The target is a DUF402 domain-containing protein from Actinomycetota.

Target sequence: MASETVRVVYTKYDGSAHRDYPARRLNEDDLGIWVGVTRGTTSVYHGQPSVEQIPFVLLIPHRAWWTGMFNPPPRTSEVYCDITTPARWEGDTVHIIDLDLDVSRRRDSGLIELRDEDEFEDHRVRFGYPDELVTEARAASRRLLVALGDGTEPFASAYREWLSTVAG

Starting nanobody, numbered sequentially along the chain: QVQLQESGGGLVQPGGSLRLSCAASGSVSSINRRGWYRQAPGKQREQVATILKNGLTFYADSVKGRFTISRDNAKNTVYLQMNSLKPEDTAVYYCNALQPVRGSGSTESWGQGTQVTVSS

All structures and binding effects here are computed rather than measured, and they may be mistaken.

What does changing the binder's Gln99 to Trp, in CDR3, do?

Prediction: The variant scores above the starting design and becomes the template, the best design so far, on which further changes are made. Both side chains only graze the target's Asp14. The binder's neighboring Pro100 gains contact with Asp14, but the contacts do not clearly explain the improvement.

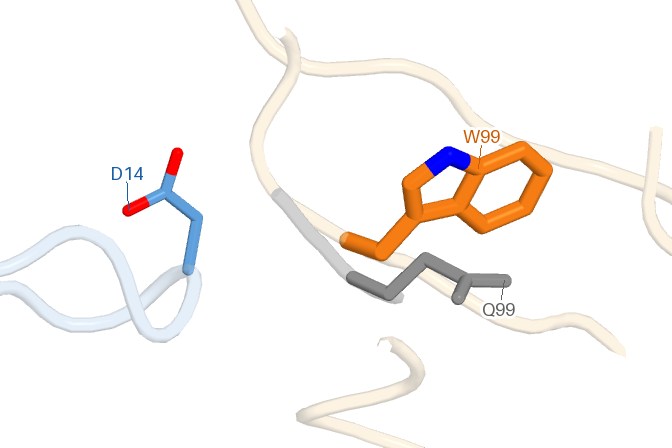
Gln99 to Trp beside the target's Asp14, with the old side chain gray, the new one orange and target residues blue. In every panel, a dashed line is a polar contact in that particular model; only those that persist from model to model count as bonds in the text.

How does the binder fare with Asn54 to Phe in CDR2?

Prediction: It is superior by the score, and Phe54 joins the template. In the previous template, Asn54 only brushes the target's Arg88 and Ile97, whereas Phe rests against Glu90 and His95 on the target's strands. A broad ring probably covers this surface better than a short amide.

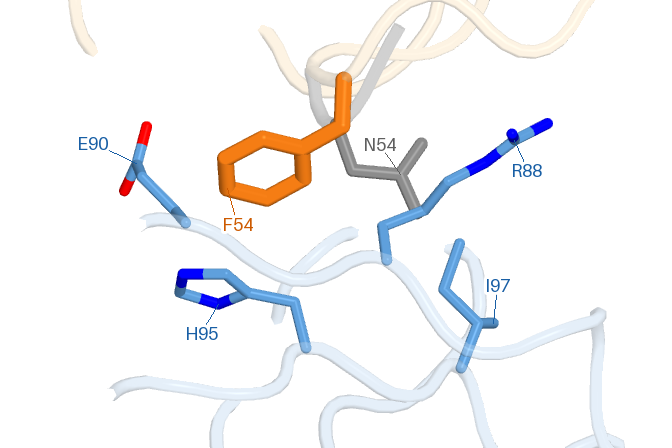
Asn54 to Phe, with the target's Arg88, Glu90, His95 and Ile97.

What follows from Leu98 to Ile together with Pro100 to Gly, both in CDR3?

Prediction: This variant scores far below the template and is set aside. Leu98 normally lies against the target's Tyr13, Asp14 and Phe127, and Pro100 against its Asp14, Gly15 and Ser16. No reliable placement emerges for the variant. Ile branches closer to the backbone and Gly lacks proline's rigid ring, so either might unsettle the fit.

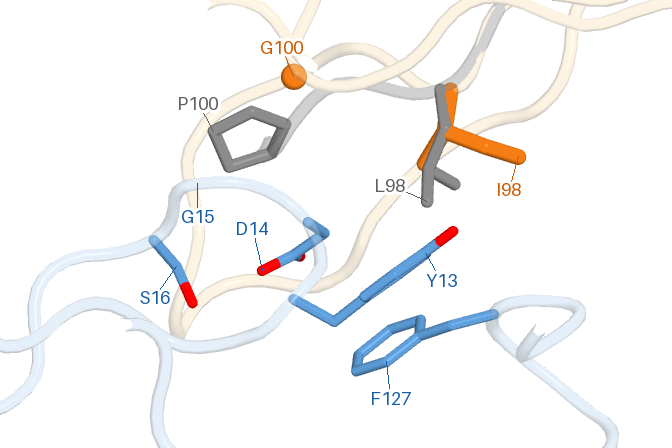
Leu98 to Ile and Pro100 to Gly, overlaid on the template's pose near the target's Tyr13 to Ser16 and Phe127.

What about Asn32 to Lys in CDR1, paired with Pro100 to His?

Prediction: The pair is far inferior by the score, so the template stands. Asn32 hydrogen-bonds to the backbone of the target's Tyr13 and touches Asp14 and Gly15, on the same loop that Pro100 meets. The variant has no dependable pose. Larger side chains may crowd this loop, though neither change is tested alone.

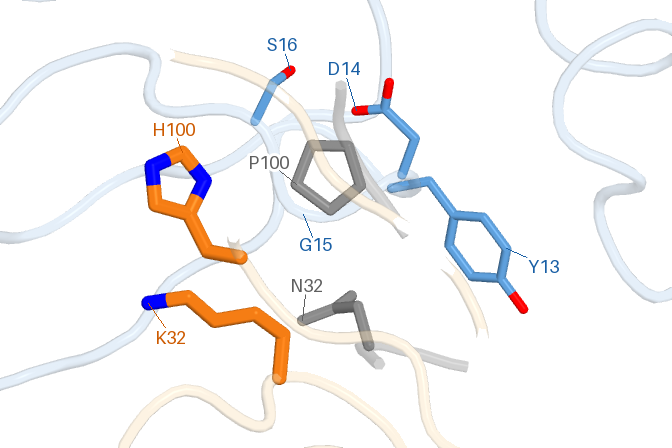
Asn32 to Lys and Pro100 to His, with the target's Tyr13, Asp14, Gly15 and Ser16.

What is the effect of Phe58 to Asn in CDR2?

Prediction: The score falls far below the template's, and Phe58 stays. Its ring nestles among the target's Trp65, Pro130, Glu132 and Leu133, a largely hydrophobic patch. With Asn, the binder cannot be placed with confidence. The small polar amide presumably cannot replace that nonpolar surface.

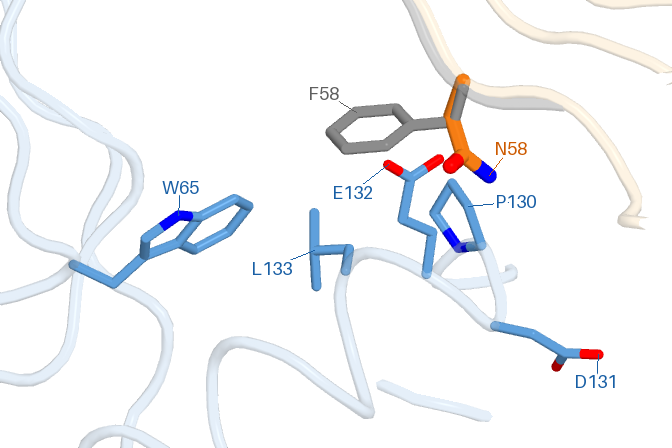
Phe58 to Asn, overlaid on the template's pose beside the target's Trp65 and Pro130 to Leu133.

How does Phe54 to Leu, combined with Glu108 to Ile in CDR3, compare?

Prediction: It scores below the template and is dropped. Leu54 keeps contact with the target's His95 but not Glu90. Ile108 just skims the target's Arg126, where Glu108 had no lasting contact, and the binder's Pro100 loses touch with the target's Gly15. Reduced coverage at position 54 is a plausible cause, but Ile108 may contribute.

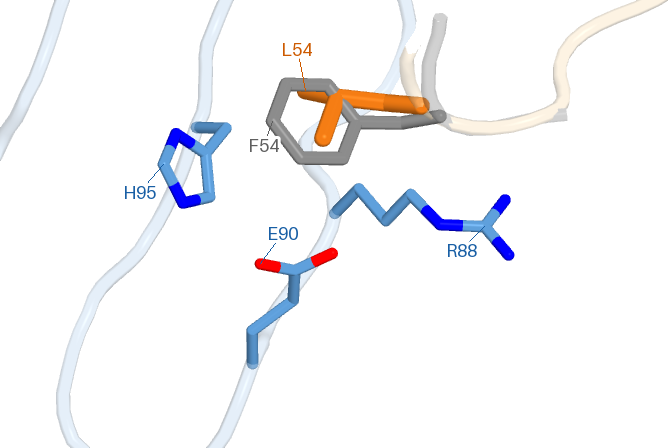
Phe54 to Leu, with the target's Arg88, Glu90 and His95.

What happens with Asn32 to Tyr and Pro100 to Val?

Prediction: By the score, this variant is far inferior, and neither change is kept. Tyr32 gives up the hydrogen bond to the target's Tyr13 backbone, bonding to Thr11 and touching Gly15 and Ile97 instead. Val100 makes no sustained contact.

The effects spread. The binder's Arg33 and Ser106 gain hydrogen bonds to the target's backbone at Tyr13 and Asp14, respectively, but Arg33 and Gln47 lose theirs to Phe127 and Gly128. The binder's Leu52 leaves Tyr13, and its Asp61 approaches the target's similarly charged Asp131. The new bonds apparently do not repay the disruption.

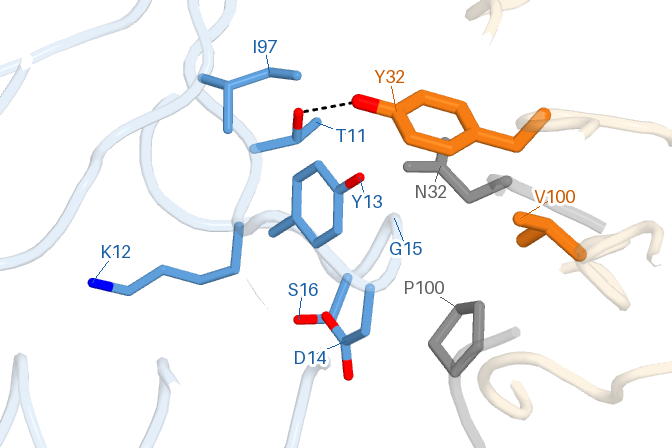
Asn32 to Tyr and Pro100 to Val, with the target's Thr11 to Ser16 and Ile97.

Where do Gly55 to Glu and Leu56 to Tyr, both in CDR2, leave the design?

Prediction: The variant scores above the template and replaces it. Leu56 rests only on the target's Thr85. Tyr56 lies against Thr85, Arg88 and Ile97, and hydrogen-bonds to Thr85 and the backbone of Pro86 and His95. A ring bearing a hydroxyl seems well matched to this mix of nonpolar surface and polar groups. Position 55 has no stable contact either way, so Tyr is the likelier cause, although the pairing leaves this unproven.

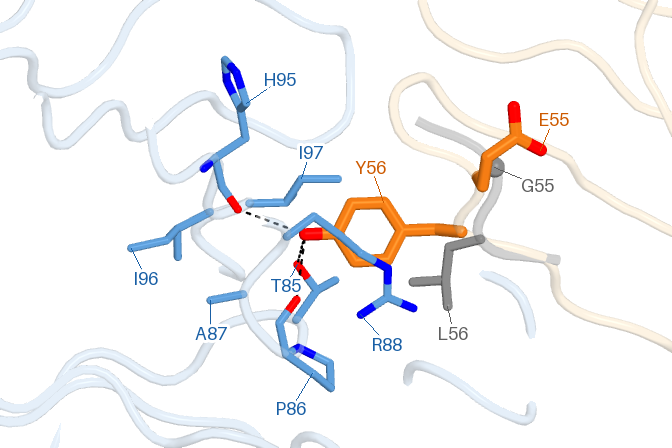
Leu56 to Tyr and Gly55 to Glu, with the target's Thr85 to Arg88 and His95 to Ile97.

What comes of Phe54 to Leu alongside Tyr56 to Ile?

Prediction: The result is inferior by the score, and both aromatic residues remain. Leu54 touches the target's Arg88 and His95, as Phe54 does in this template, and adds a backbone hydrogen bond to Arg88. Ile56 retains only the contact with Arg88, losing all of tyrosine's hydrogen bonds. That loss probably matters, though Leu54 may share the cost.

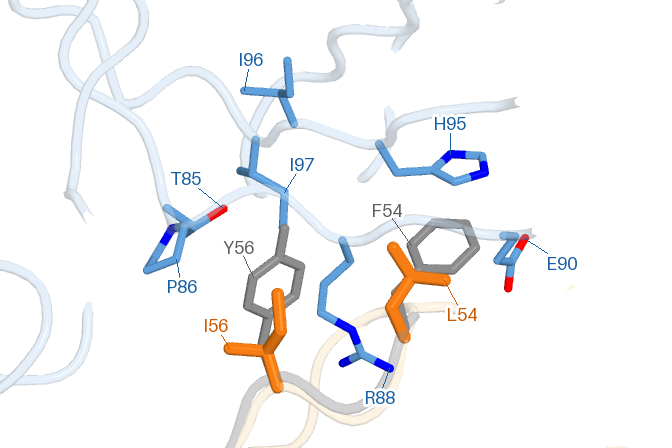
Tyr56 to Ile and Phe54 to Leu, with target residues including Thr85, Pro86, Arg88 and His95.

What does the change of Trp99 to Gln, the starting residue, do?

Prediction: The variant scores about level with the template, which keeps Trp99. Either residue only grazes the target's Asp14. The binder's Phe54 gains a backbone hydrogen bond to the target's Arg88, while its Tyr56 loses the bond to the target's His95. The earlier benefit of Trp thus appears to depend on the rest of the design.

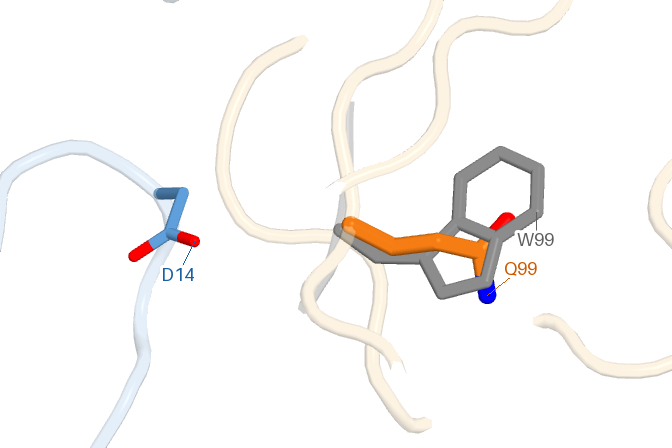
Trp99 to Gln beside the target's Asp14.

How do Arg33 to Glu in CDR1 and Leu52 to Ile in CDR2 turn out?

Prediction: Together they score far below the template and are discarded. Arg33 and Leu52 both press against the target's Tyr13, and Arg33 also hydrogen-bonds to the backbone of Phe127. The variant yields no trustworthy pose. Glu reverses the charge and cannot donate that bond, while Ile reshapes the surface facing Tyr13. Either could be responsible.

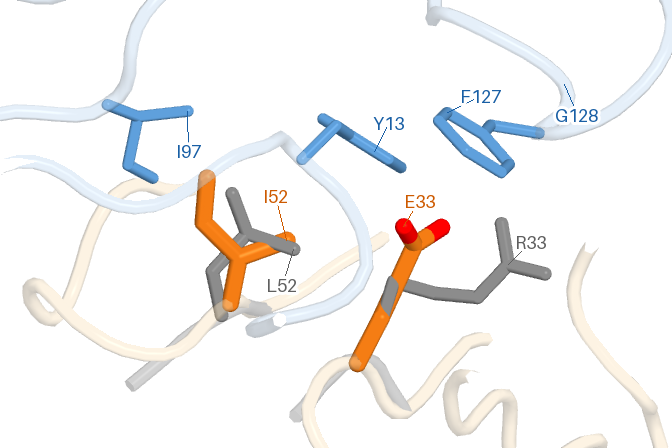
Arg33 to Glu and Leu52 to Ile, overlaid on the template's pose near the target's Tyr13, Ile97, Phe127 and Gly128.

What results from Tyr56 to Arg with Phe58 to Tyr?

Prediction: The score marks this variant as far inferior, and the template holds. No convincing pose remains to show the new contacts. Arg56 would replace a well-fitted ring with a positive charge near the target's Arg88, and Tyr58 would bring a hydroxyl into the patch around the target's Trp65 and Leu133. These possible costs cannot be separated.

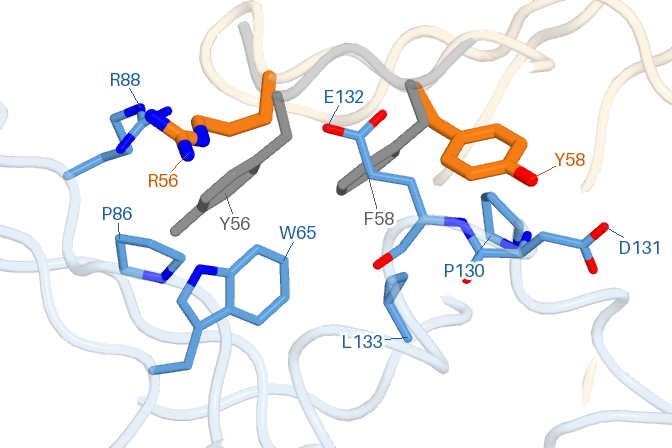
Tyr56 to Arg and Phe58 to Tyr, overlaid on the template's pose near target residues including Trp65, Arg88, Pro130 and Leu133.

What about Arg33 to Lys, together with Arg102 to Ser in CDR3?

Prediction: This pair scores above the template, and both changes are carried forward. Lys33 preserves the positive charge and the contact with the target's Tyr13, but lacks the hydrogen bond to the Phe127 backbone, which therefore seems dispensable. Position 102 has no persistent contact before or after. The contacts do not explain the gain or show which change provides it.

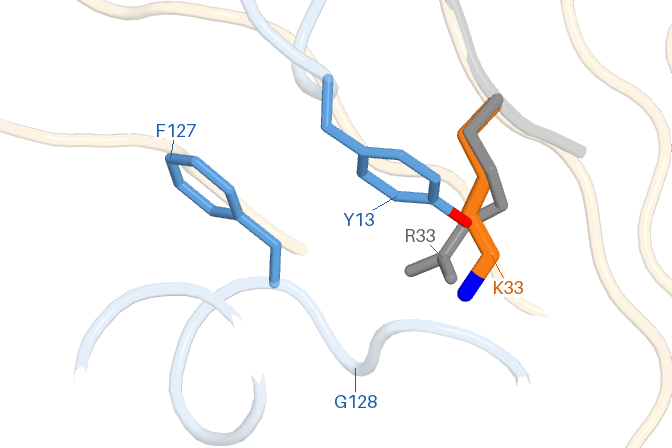
Arg33 to Lys, with the target's Tyr13, Phe127 and Gly128.

How does Ser30 to Gly in CDR1 compare?

Prediction: By the score it is about even with the template, so Ser30 stays. Neither residue holds a contact with the target, which may explain the tolerance. The binder's Pro100 regains contact with the target's Gly15, without evident benefit.

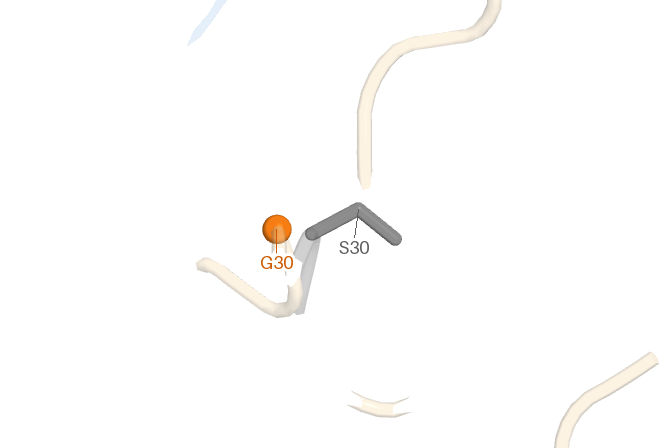
Ser30 to Gly, with no target residue near enough to be drawn.

What is the effect of Leu52 to Lys?

Prediction: The variant scores far below the template and is not adopted. Leu52 sits against the target's Tyr13, whereas Lys52 forms a salt bridge with the target's Glu119 in a different binding pose. A charge probably fits poorly where Leu lay, and the salt bridge does not appear to compensate.

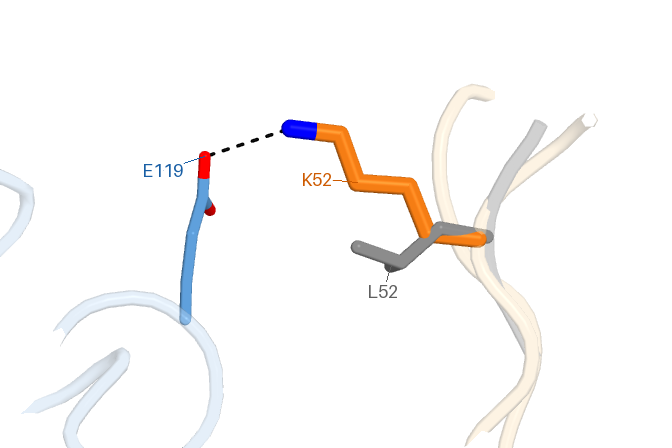
Leu52 to Lys near the target's Glu119, with the template overlaid on the variant's pose.

The best design overall carries Arg33 to Lys, Asn54 to Phe, Gly55 to Glu, Leu56 to Tyr, Gln99 to Trp and Arg102 to Ser. It scores far above the starting design, and its interface is predicted with confidence.

Final sequence: QVQLQESGGGLVQPGGSLRLSCAASGSVSSINKRGWYRQAPGKQREQVATILKFEYTFYADSVKGRFTISRDNAKNTVYLQMNSLKPEDTAVYYCNALWPVSGSGSTESWGQGTQVTVSS

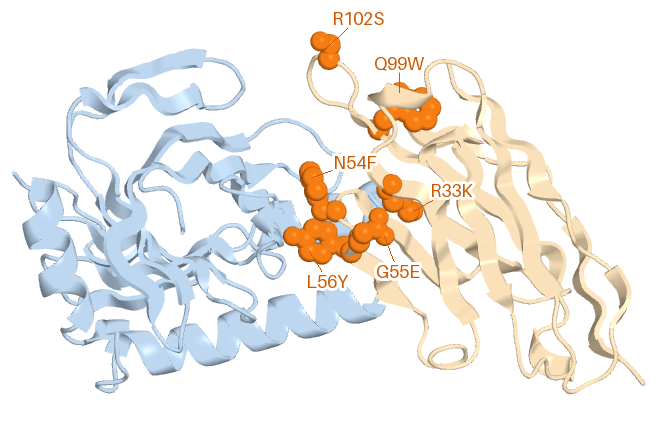
The whole final complex, with the target pale blue, the binder pale orange and side chains that differ from the start as orange spheres.

For this target, the predictions favor aromatic side chains in CDR2. The binder's Phe58 suits the hydrophobic patch around the target's Trp65, Pro130 and Leu133. Phe54 covers the target's Arg88 and His95, while Tyr56 combines a ring with hydrogen bonding near its Thr85 and Pro86.

Around the target's Tyr13 loop, they favor nonpolar Leu52 and Leu98, compact Asn32 and Pro100, and a long, positive side chain at 33, although most of this evidence comes from paired changes. The binder's framework also contributes in the model, with Gln47 bonding to the target's Gly128 backbone and Lys64 forming a salt bridge with its Glu132. Binder positions 30 and 99 appear more tolerant.

The clearest changes to avoid are a small polar residue at 58 and a positive charge at 52. The predictions also discourage enlarging 32 and 100 together, replacing the rings at 54 and 56 with aliphatic side chains, and the tested pairs that put Gly at 100, Glu at 33 or Arg at 56.